Side-chain swaps in an antibody against ThiS

The target was the thiamine biosynthesis protein ThiS from Chloroflexota.

Target sequence: MINIILNGKEIKINKLLSVQQLLIKENLDKKMLAVAINGSIIERQDYEQTIIEEEDRIEIVRPVGGG

Starting antibody Fv, numbered sequentially along each chain: VH: QITLKESGPTLVKPTQTLTLTCTFSGFSLSAINVRVSWIRQPPGKALEWLALIRFGNYRHNNPSLKSRLTVTKDTSKNQVVLTMTNMDPVDTATYYCARLNRYGSFEYWGQGTLVTVSS VL: DIQMTQSPSSLSTSVGDRVTITCRASQGDSYYFAWYQQKPGKAPKLLIYEASSLQSGVASRFSGSGSGTDFTFTISSLQPEDVATYFCQQVYKRPFTFGQGTKLEIK

Predicted complex (target, then binder):
Amino acid sequence: MINIILNGKEIKINKLLSVQQLLIKENLDKKMLAVAINGSIIERQDYEQTIIEEEDRIEIVRPVGGG
Amino acid sequence: QITLKESGPTLVKPTQTLTLTCTFSGFSLSAINVRVSWIRQPPGKALEWLALIRFGNYRHNNPSLKSRLTVTKDTSKNQVVLTMTNMDPVDTATYYCARLNRYGSFEYWGQGTLVTVSS
Amino acid sequence: DIQMTQSPSSLSTSVGDRVTITCRASQGDSYYFAWYQQKPGKAPKLLIYEASSLQSGVASRFSGSGSGTDFTFTISSLQPEDVATYFCQQVYKRPFTFGQGTKLEIK
Repeated sequence: MINIILNGKEIKINKLLSVQQLLIKENLDKKMLAVAINGSIIERQDYEQTIIEEEDRIEIVRPVGGG
Repeated sequence: QITLKESGPTLVKPTQTLTLTCTFSGFSLSAINVRVSWIRQPPGKALEWLALIRFGNYRHNNPSLKSRLTVTKDTSKNQVVLTMTNMDPVDTATYYCARLNRYGSFEYWGQGTLVTVSS
Repeated sequence: DIQMTQSPSSLSTSVGDRVTITCRASQGDSYYFAWYQQKPGKAPKLLIYEASSLQSGVASRFSGSGSGTDFTFTISSLQPEDVATYFCQQVYKRPFTFGQGTKLEIK
């Protein structure tokens, strides 16, 4: 288990999770979202290959207004 | 074909600053899935991990080296640069750069460069 | 920091013999573990990742097992080209740490 900060809240996750796997675990994988890790935007096409590291700060936000 | 190659001086004097460059071929440092590290090995001793470099400006240094380490990357040249201040004879080692696989293990290594620190 | 204790420090055995090397981590609760081979004057070569997964292009006589803190590396039938030093490594927590190595020789 490793510690990360998700939307300002400290949580523990398994090491080697991709962004895609985190979204599935949080029941967010089928939603339109913006994801950033340590201030860097992660594009949807990169979710599967982007591995979450210990102490990563992750922001997952929904677009307001539904665009 | 993925390759990594370390370059820089092979002899430095105590208190001097070491600068080493790792040049990558076969992949781009700007790719989101690329993680690279510097690792050193004193003669006859265990490997010691020095730093992790990822996408963006995110990097971690081994805390045993405190603020002596600076790692920067130049994506236009596909290079990572290690700078290490206040060199001491105990820092004599072969310095490697390496790329991590998805599982955090070092899959690709440079050939290494021996750096000797002596007066 | 996670301390890695590797055993034995050296080993001399015969072609065809089974070789076993062990590694103990001072802490850990998973299989985030790797084994490397290093020949004199060369960079390490990854053999095993995730404690038991064989790296592509590596001979099937090499294997790994274990989880948590106790890990084992095995060569099922030693070949002459396997003379090298072998290292374990934990990749669970930074700083990533290595065992001191096992020097393997043929009698």

All structures and all rises or falls in binding were computed predictions, and none was checked by experiment.

Trial 1. Isoleucine in place of light Tyr32, in CDR-L1, left computed binding about the same. The tyrosine had rested against target Lys15 and Leu16 and hydrogen-bonded to the Lys15 backbone. Isoleucine kept only the Leu16 contact, but light Tyr92 gained packing against target Ile2 and Lys15, which may have offset the loss. The starting design remained the incumbent, the best design so far.

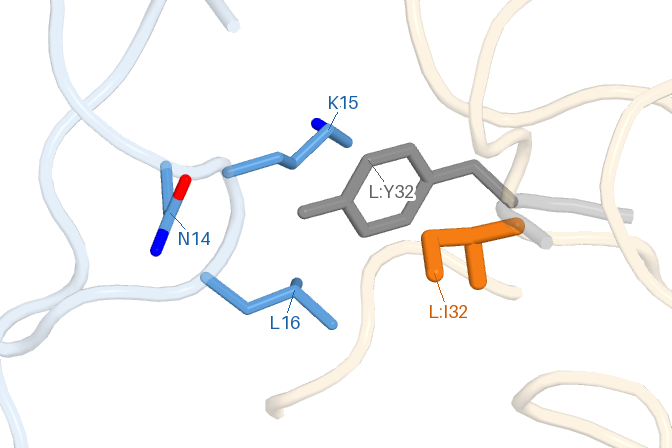
Isoleucine (orange) in place of light Tyr32 (gray), with target Asn14, Lys15 and Leu16 (blue). The close-ups each come from a single predicted structure, whose polar contacts are dashed; the discussion ignores those that don't recur across predictions.

Trial 2. Leucine in place of light Val91, in CDR-L3, made a poorer predicted binder. Valine had hydrogen-bonded to target Lys15 through its own backbone, and the variant could not be placed reliably on the target. Leucine offers the same backbone groups, so its longer side chain may have disturbed the loop that presented them.

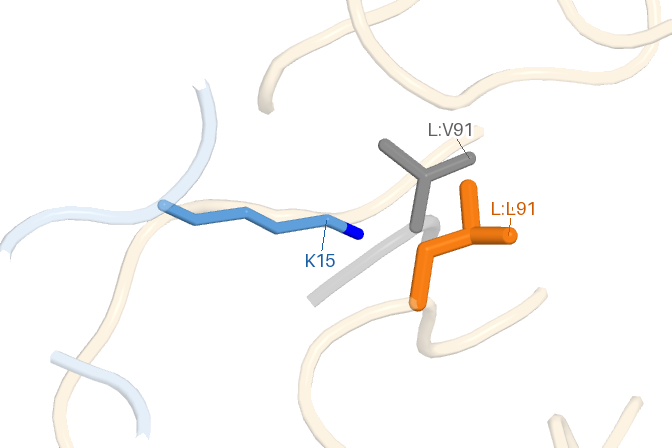
Leucine in place of light Val91, with target Lys15.

Trial 3. With phenylalanine in place of light Tyr32, computed binding went down. The swap removed the hydroxyl that had bonded to the backbone of target Lys15, and no dependable pose emerged. Isoleucine had managed without that bond, so perhaps an aromatic ring here needed a polar anchor that a smaller side chain did not.

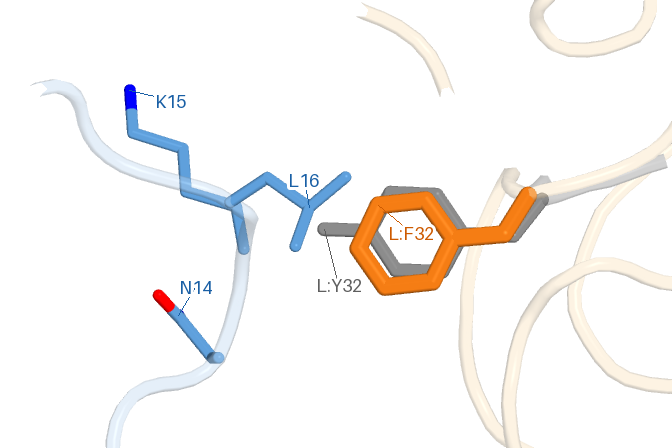
Phenylalanine in place of light Tyr32, with target Asn14, Lys15 and Leu16.

Trial 4. Tyrosine in place of heavy Ile32 and histidine in place of heavy Arg35, both in CDR-H1, were strongly disfavored by the calculation. The isoleucine had nestled among target Ile42, Asp46, Gln49 and Thr50, while the arginine had formed a salt bridge with target Glu53. The new pose was uncertain. Crowding by the ring or the shorter, mostly neutral histidine could each have been responsible.

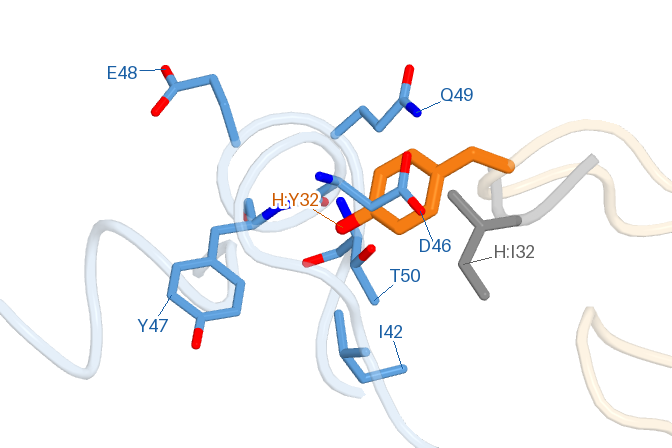
Tyrosine in place of heavy Ile32, overlaid on the earlier pose near target Ile42, Asp46, Gln49 and Thr50.

Trial 5. Methionine in place of heavy Ile32, together with tyrosine in place of light Val91, was predicted to diminish binding greatly. The model gave no trustworthy arrangement of the complex. Both swaps replaced compact, beta-branched residues with longer ones, possibly upsetting the fit near target Ile42, near target Lys15, or both.

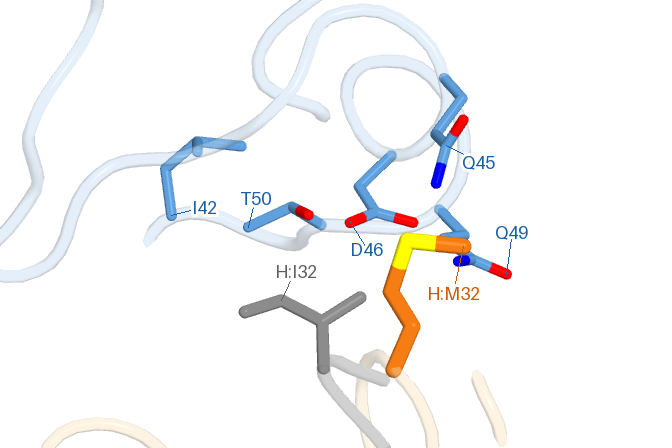
Methionine in place of heavy Ile32, overlaid on the earlier pose near target Ile42, Asp46, Gln49 and Thr50.

Trial 6. Lysine in place of heavy Ile32 made the antibody far less likely to bind, by the model. Target Asp46 might have seemed a natural partner for a positive charge, but no convincing pose appeared. This lone swap suggested that compact, nonpolar packing against target Ile42 and Thr50 mattered more, in keeping with the tyrosine and methionine trials.

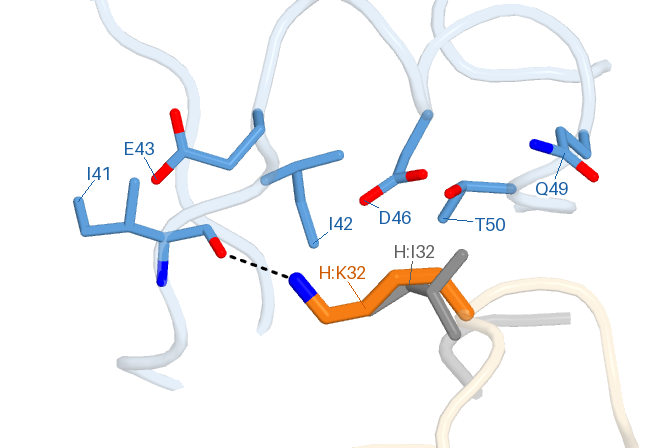
Lysine in place of heavy Ile32, with target Ile42, Glu43, Asp46, Gln49 and Thr50.

Trial 7. Glutamine in place of heavy Arg35 and lysine in place of heavy Arg54 sent computed binding sharply down. Arg54, in CDR-H2, had bridged to target Asp56 and hydrogen-bonded to the backbone of target Ile51, and both arginines had touched target Glu53. The variant's contacts were unresolved. Glutamine lacks the charge and lysine the broad, hydrogen-bonding guanidinium group, so either may have served this acidic patch poorly.

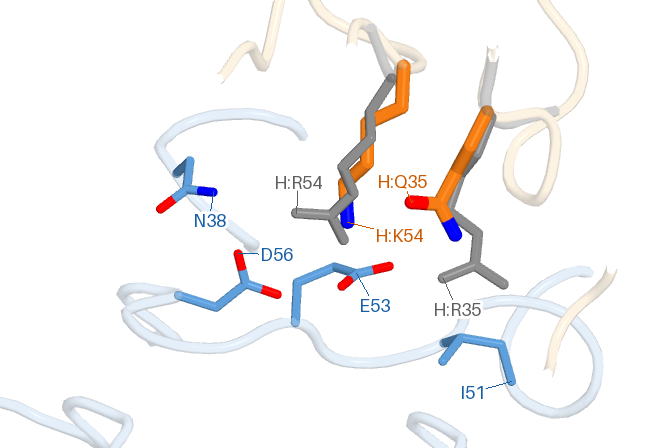
Glutamine in place of heavy Arg35 and lysine in place of heavy Arg54, overlaid on the earlier pose near target Ile51, Glu53 and Asp56.

Trial 8. Serine in place of heavy Tyr58 and leucine in place of light Tyr92 gave a better predicted binder, which became the incumbent. In CDR-H2, serine only grazed target Asn38, where tyrosine had packed. In CDR-L3, leucine traded a hydrogen bond to the backbone of target Met1 for packing against target Ile2, Lys15 and Leu16, a plausible fit for an aliphatic side chain. Heavy Arg54 and light Arg94 gained salt bridges to target Glu53. Meanwhile, light Arg94 lost its bridge to target Glu55, and light Tyr32 and Val91 lost their hydrogen bonds to target Lys15. Neither swap could be credited alone.

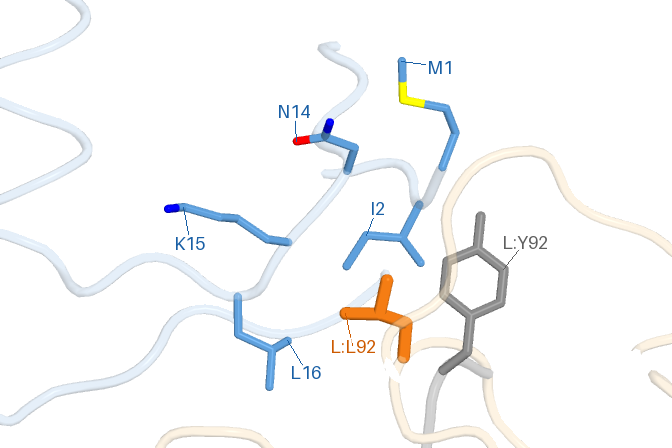
Leucine in place of light Tyr92, with target Met1, Ile2, Lys15 and Leu16.

Trial 9. Serines in place of light Lys93 and Arg94, in CDR-L3, were heavily disfavored by the calculation. Lys93 had paired with target Glu54, while Arg94 had paired with target Glu53 and hydrogen-bonded to Glu54. No reliable pose remained, probably because short, neutral serines could not complement these acids.

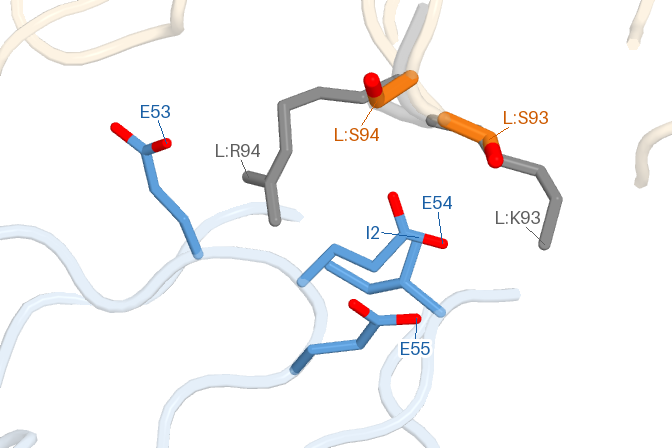
Serines in place of light Lys93 and Arg94, overlaid on the earlier pose near target Glu53, Glu54 and Glu55.

Trial 10. With phenylalanine in place of light Tyr32 and arginine in place of light Leu92, computed binding fell steeply. Both old residues had leaned on target Lys15, and the variant's placement was doubtful. Arginine may have been repelled by that lysine, although phenylalanine had already been unfavorable alone in the starting design.

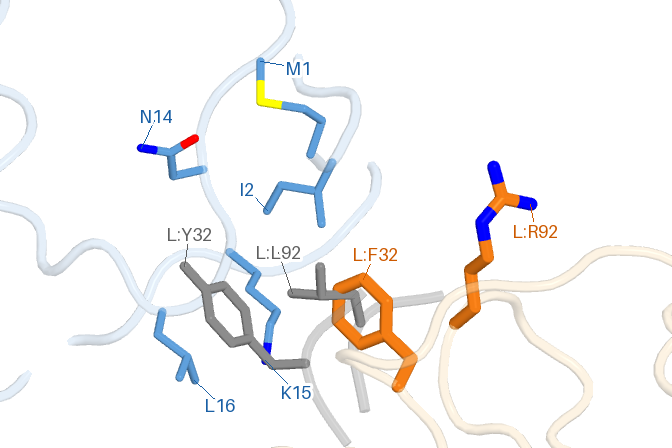
Phenylalanine in place of light Tyr32 and arginine in place of light Leu92, with target Ile2, Lys15 and Leu16.

Trial 11. Isoleucine in place of light Tyr32, tried on the current incumbent, was predicted to boost binding and was carried forward. Like the tyrosine, it lay against target Lys15. New hydrogen bonds joined heavy Asn33 to target Gln49, and the backbone of light Ser30 to that of target Met1. Unlike in trial 1, the tyrosine had no hydrogen bond left to lose, which may explain why a swap that was neutral in one background helped in another.

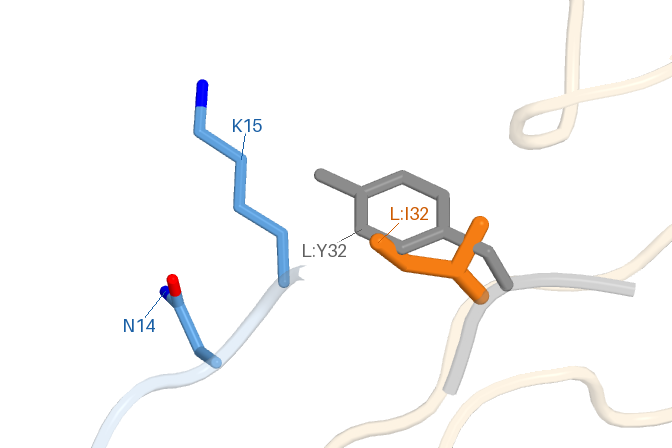
Isoleucine in place of light Tyr32, with target Asn14 and Lys15.

Trial 12. Asparagine in place of light Arg94 produced a far poorer predicted binder. Arginine had supplied a salt bridge to target Glu53 and hydrogen bonds to Glu54, and without it the model could not settle on a pose. Light Lys93 was still present, so the length and charge of Arg94 appeared to matter in themselves.

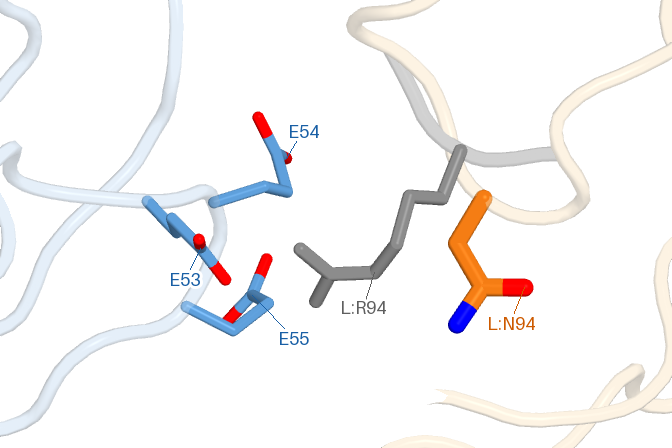
Asparagine in place of light Arg94, with target Glu53, Glu54 and Glu55.

Trial 13. Glycine in place of light Asp29, in CDR-L1, left the antibody much less likely to bind, by the model. Aspartate had merely brushed target Met1, and glycine made no lasting contact. The contacts did not explain so large a drop, though glycine may have loosened the loop.

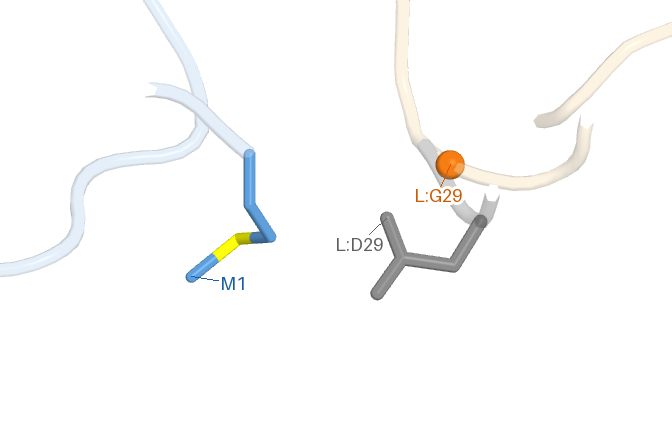
Glycine in place of light Asp29, with target Met1.

Trial 14. Aspartate in place of heavy Tyr103, in CDR-H3, lowered computed binding. Aspartate packed against target Leu16, which tyrosine had hardly reached. Light Ile32 also gained contact with Leu16, and heavy Ile32 with target Gln49. However, light Leu92 lost its packing with Leu16, heavy Arg35 its packing with target Ile51, and light Ser30 its bond to target Met1. These scattered losses may have outweighed the gains.

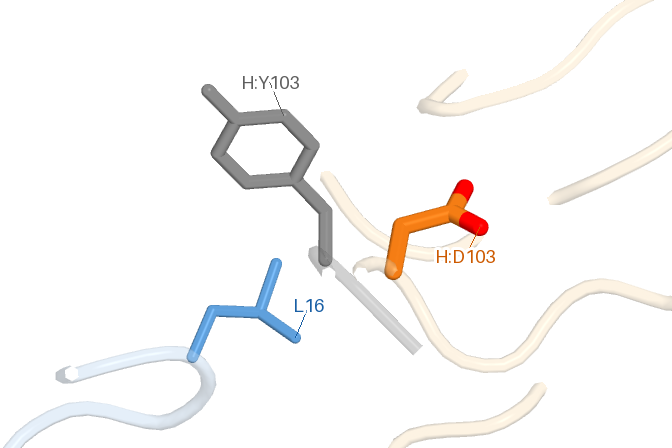
Aspartate in place of heavy Tyr103, with target Leu16.

Trial 15. Tryptophan in place of light Ile32 was strongly disfavored by the calculation. Isoleucine had fitted against target Lys15, whereas the variant had no credible pose. Taken with the phenylalanine and tyrosine results, this suggested that a bulky ring was a liability here unless anchored by a hydrogen bond.

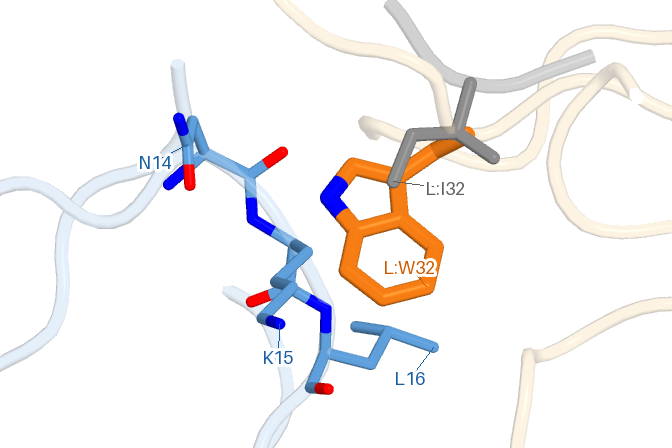
Tryptophan in place of light Ile32, overlaid on the earlier pose near target Asn14, Lys15 and Leu16.

Trial 16. Lysine in place of light Glu50, in CDR-L2, was predicted to diminish binding severely. Glutamate had skimmed target Lys15, and lysine instead skimmed Leu16. Heavy Ser58 gained a hydrogen bond to target Asn38, and light Ile32 reached Leu16. However, heavy Ile32 and Arg35 lost packing with target Thr50 and Ile51, respectively, and light Ser30 lost its bond to target Met1. Reversing the charge beside Lys15 may have shifted the whole interface.

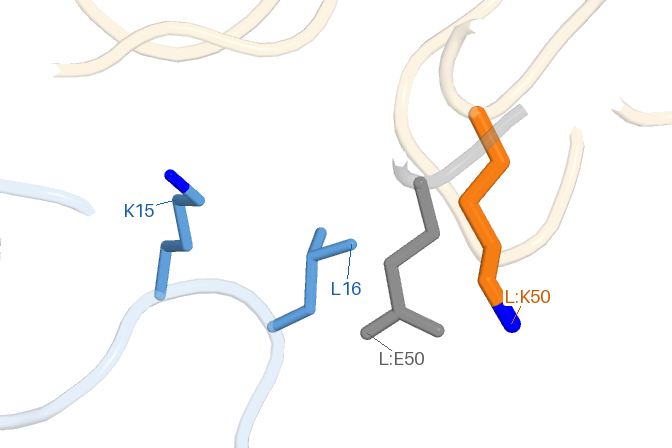
Lysine in place of light Glu50, with target Lys15 and Leu16.

Trial 17. With serine in place of heavy Asn33 and glutamate in place of heavy Tyr103, computed binding went up, and the variant became the incumbent. Serine, in CDR-H1, kept the packing against target Gln49 but lost the hydrogen bond. Glutamate, like tyrosine, scarcely met target Leu16. These contacts did not account for the gain, and neither swap was tested alone.

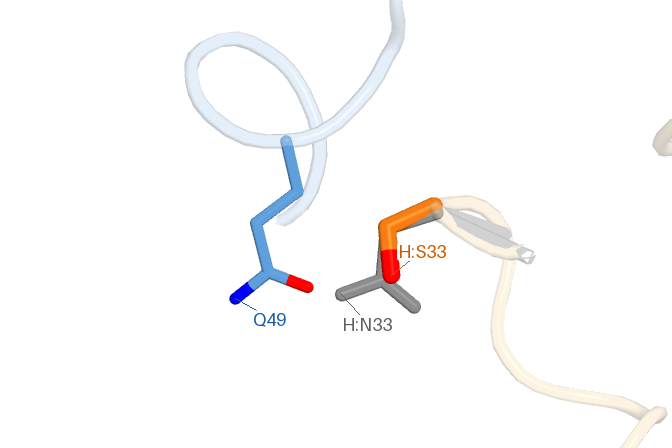
Serine in place of heavy Asn33, with target Gln49.

That variant was the best overall, carrying heavy Ser33, Ser58 and Glu103 and light Ile32 and Leu92. It was a far better predicted binder than the start, although its interface was modelled with only moderate confidence.

Final sequence: VH: QITLKESGPTLVKPTQTLTLTCTFSGFSLSAISVRVSWIRQPPGKALEWLALIRFGNSRHNNPSLKSRLTVTKDTSKNQVVLTMTNMDPVDTATYYCARLNREGSFEYWGQGTLVTVSS VL: DIQMTQSPSSLSTSVGDRVTITCRASQGDSYIFAWYQQKPGKAPKLLIYEASSLQSGVASRFSGSGSGTDFTFTISSLQPEDVATYFCQQVLKRPFTFGQGTKLEIK

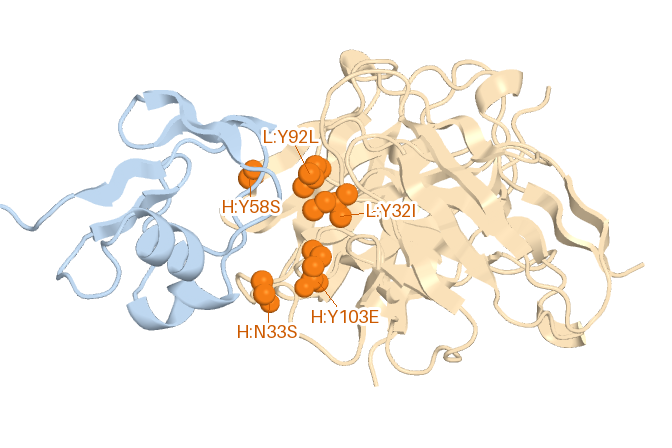
The final complex, with the target pale blue, the antibody pale orange and side chains that differ from the start as orange spheres.

The predictions favored long, positive side chains facing the target's acids: heavy Arg35 and Arg54 and light Arg94 around Glu53, heavy Arg54 also at Asp56, and light Lys93 at Glu54. They also favored branched aliphatic residues for packing, with heavy Ile32 against target Asp46, Gln49 and Thr50, and light Ile32 and Leu92 around target Lys15. Heavy Phe55 covered target Ile37, Ile42 and Thr50, and heavy Arg102 paired with target Glu48, though neither was varied. Heavy Ser33, Ser58 and Glu103, like light Leu92, were supported only as members of paired swaps.

The calculations argued against replacing the arginines around target Glu53, putting a long or charged residue at heavy position 32, using phenylalanine or tryptophan at light position 32, or enlarging light Val91. They also favored keeping light Asp29 and Glu50, where even faint contact with the target did not make a residue safe to swap.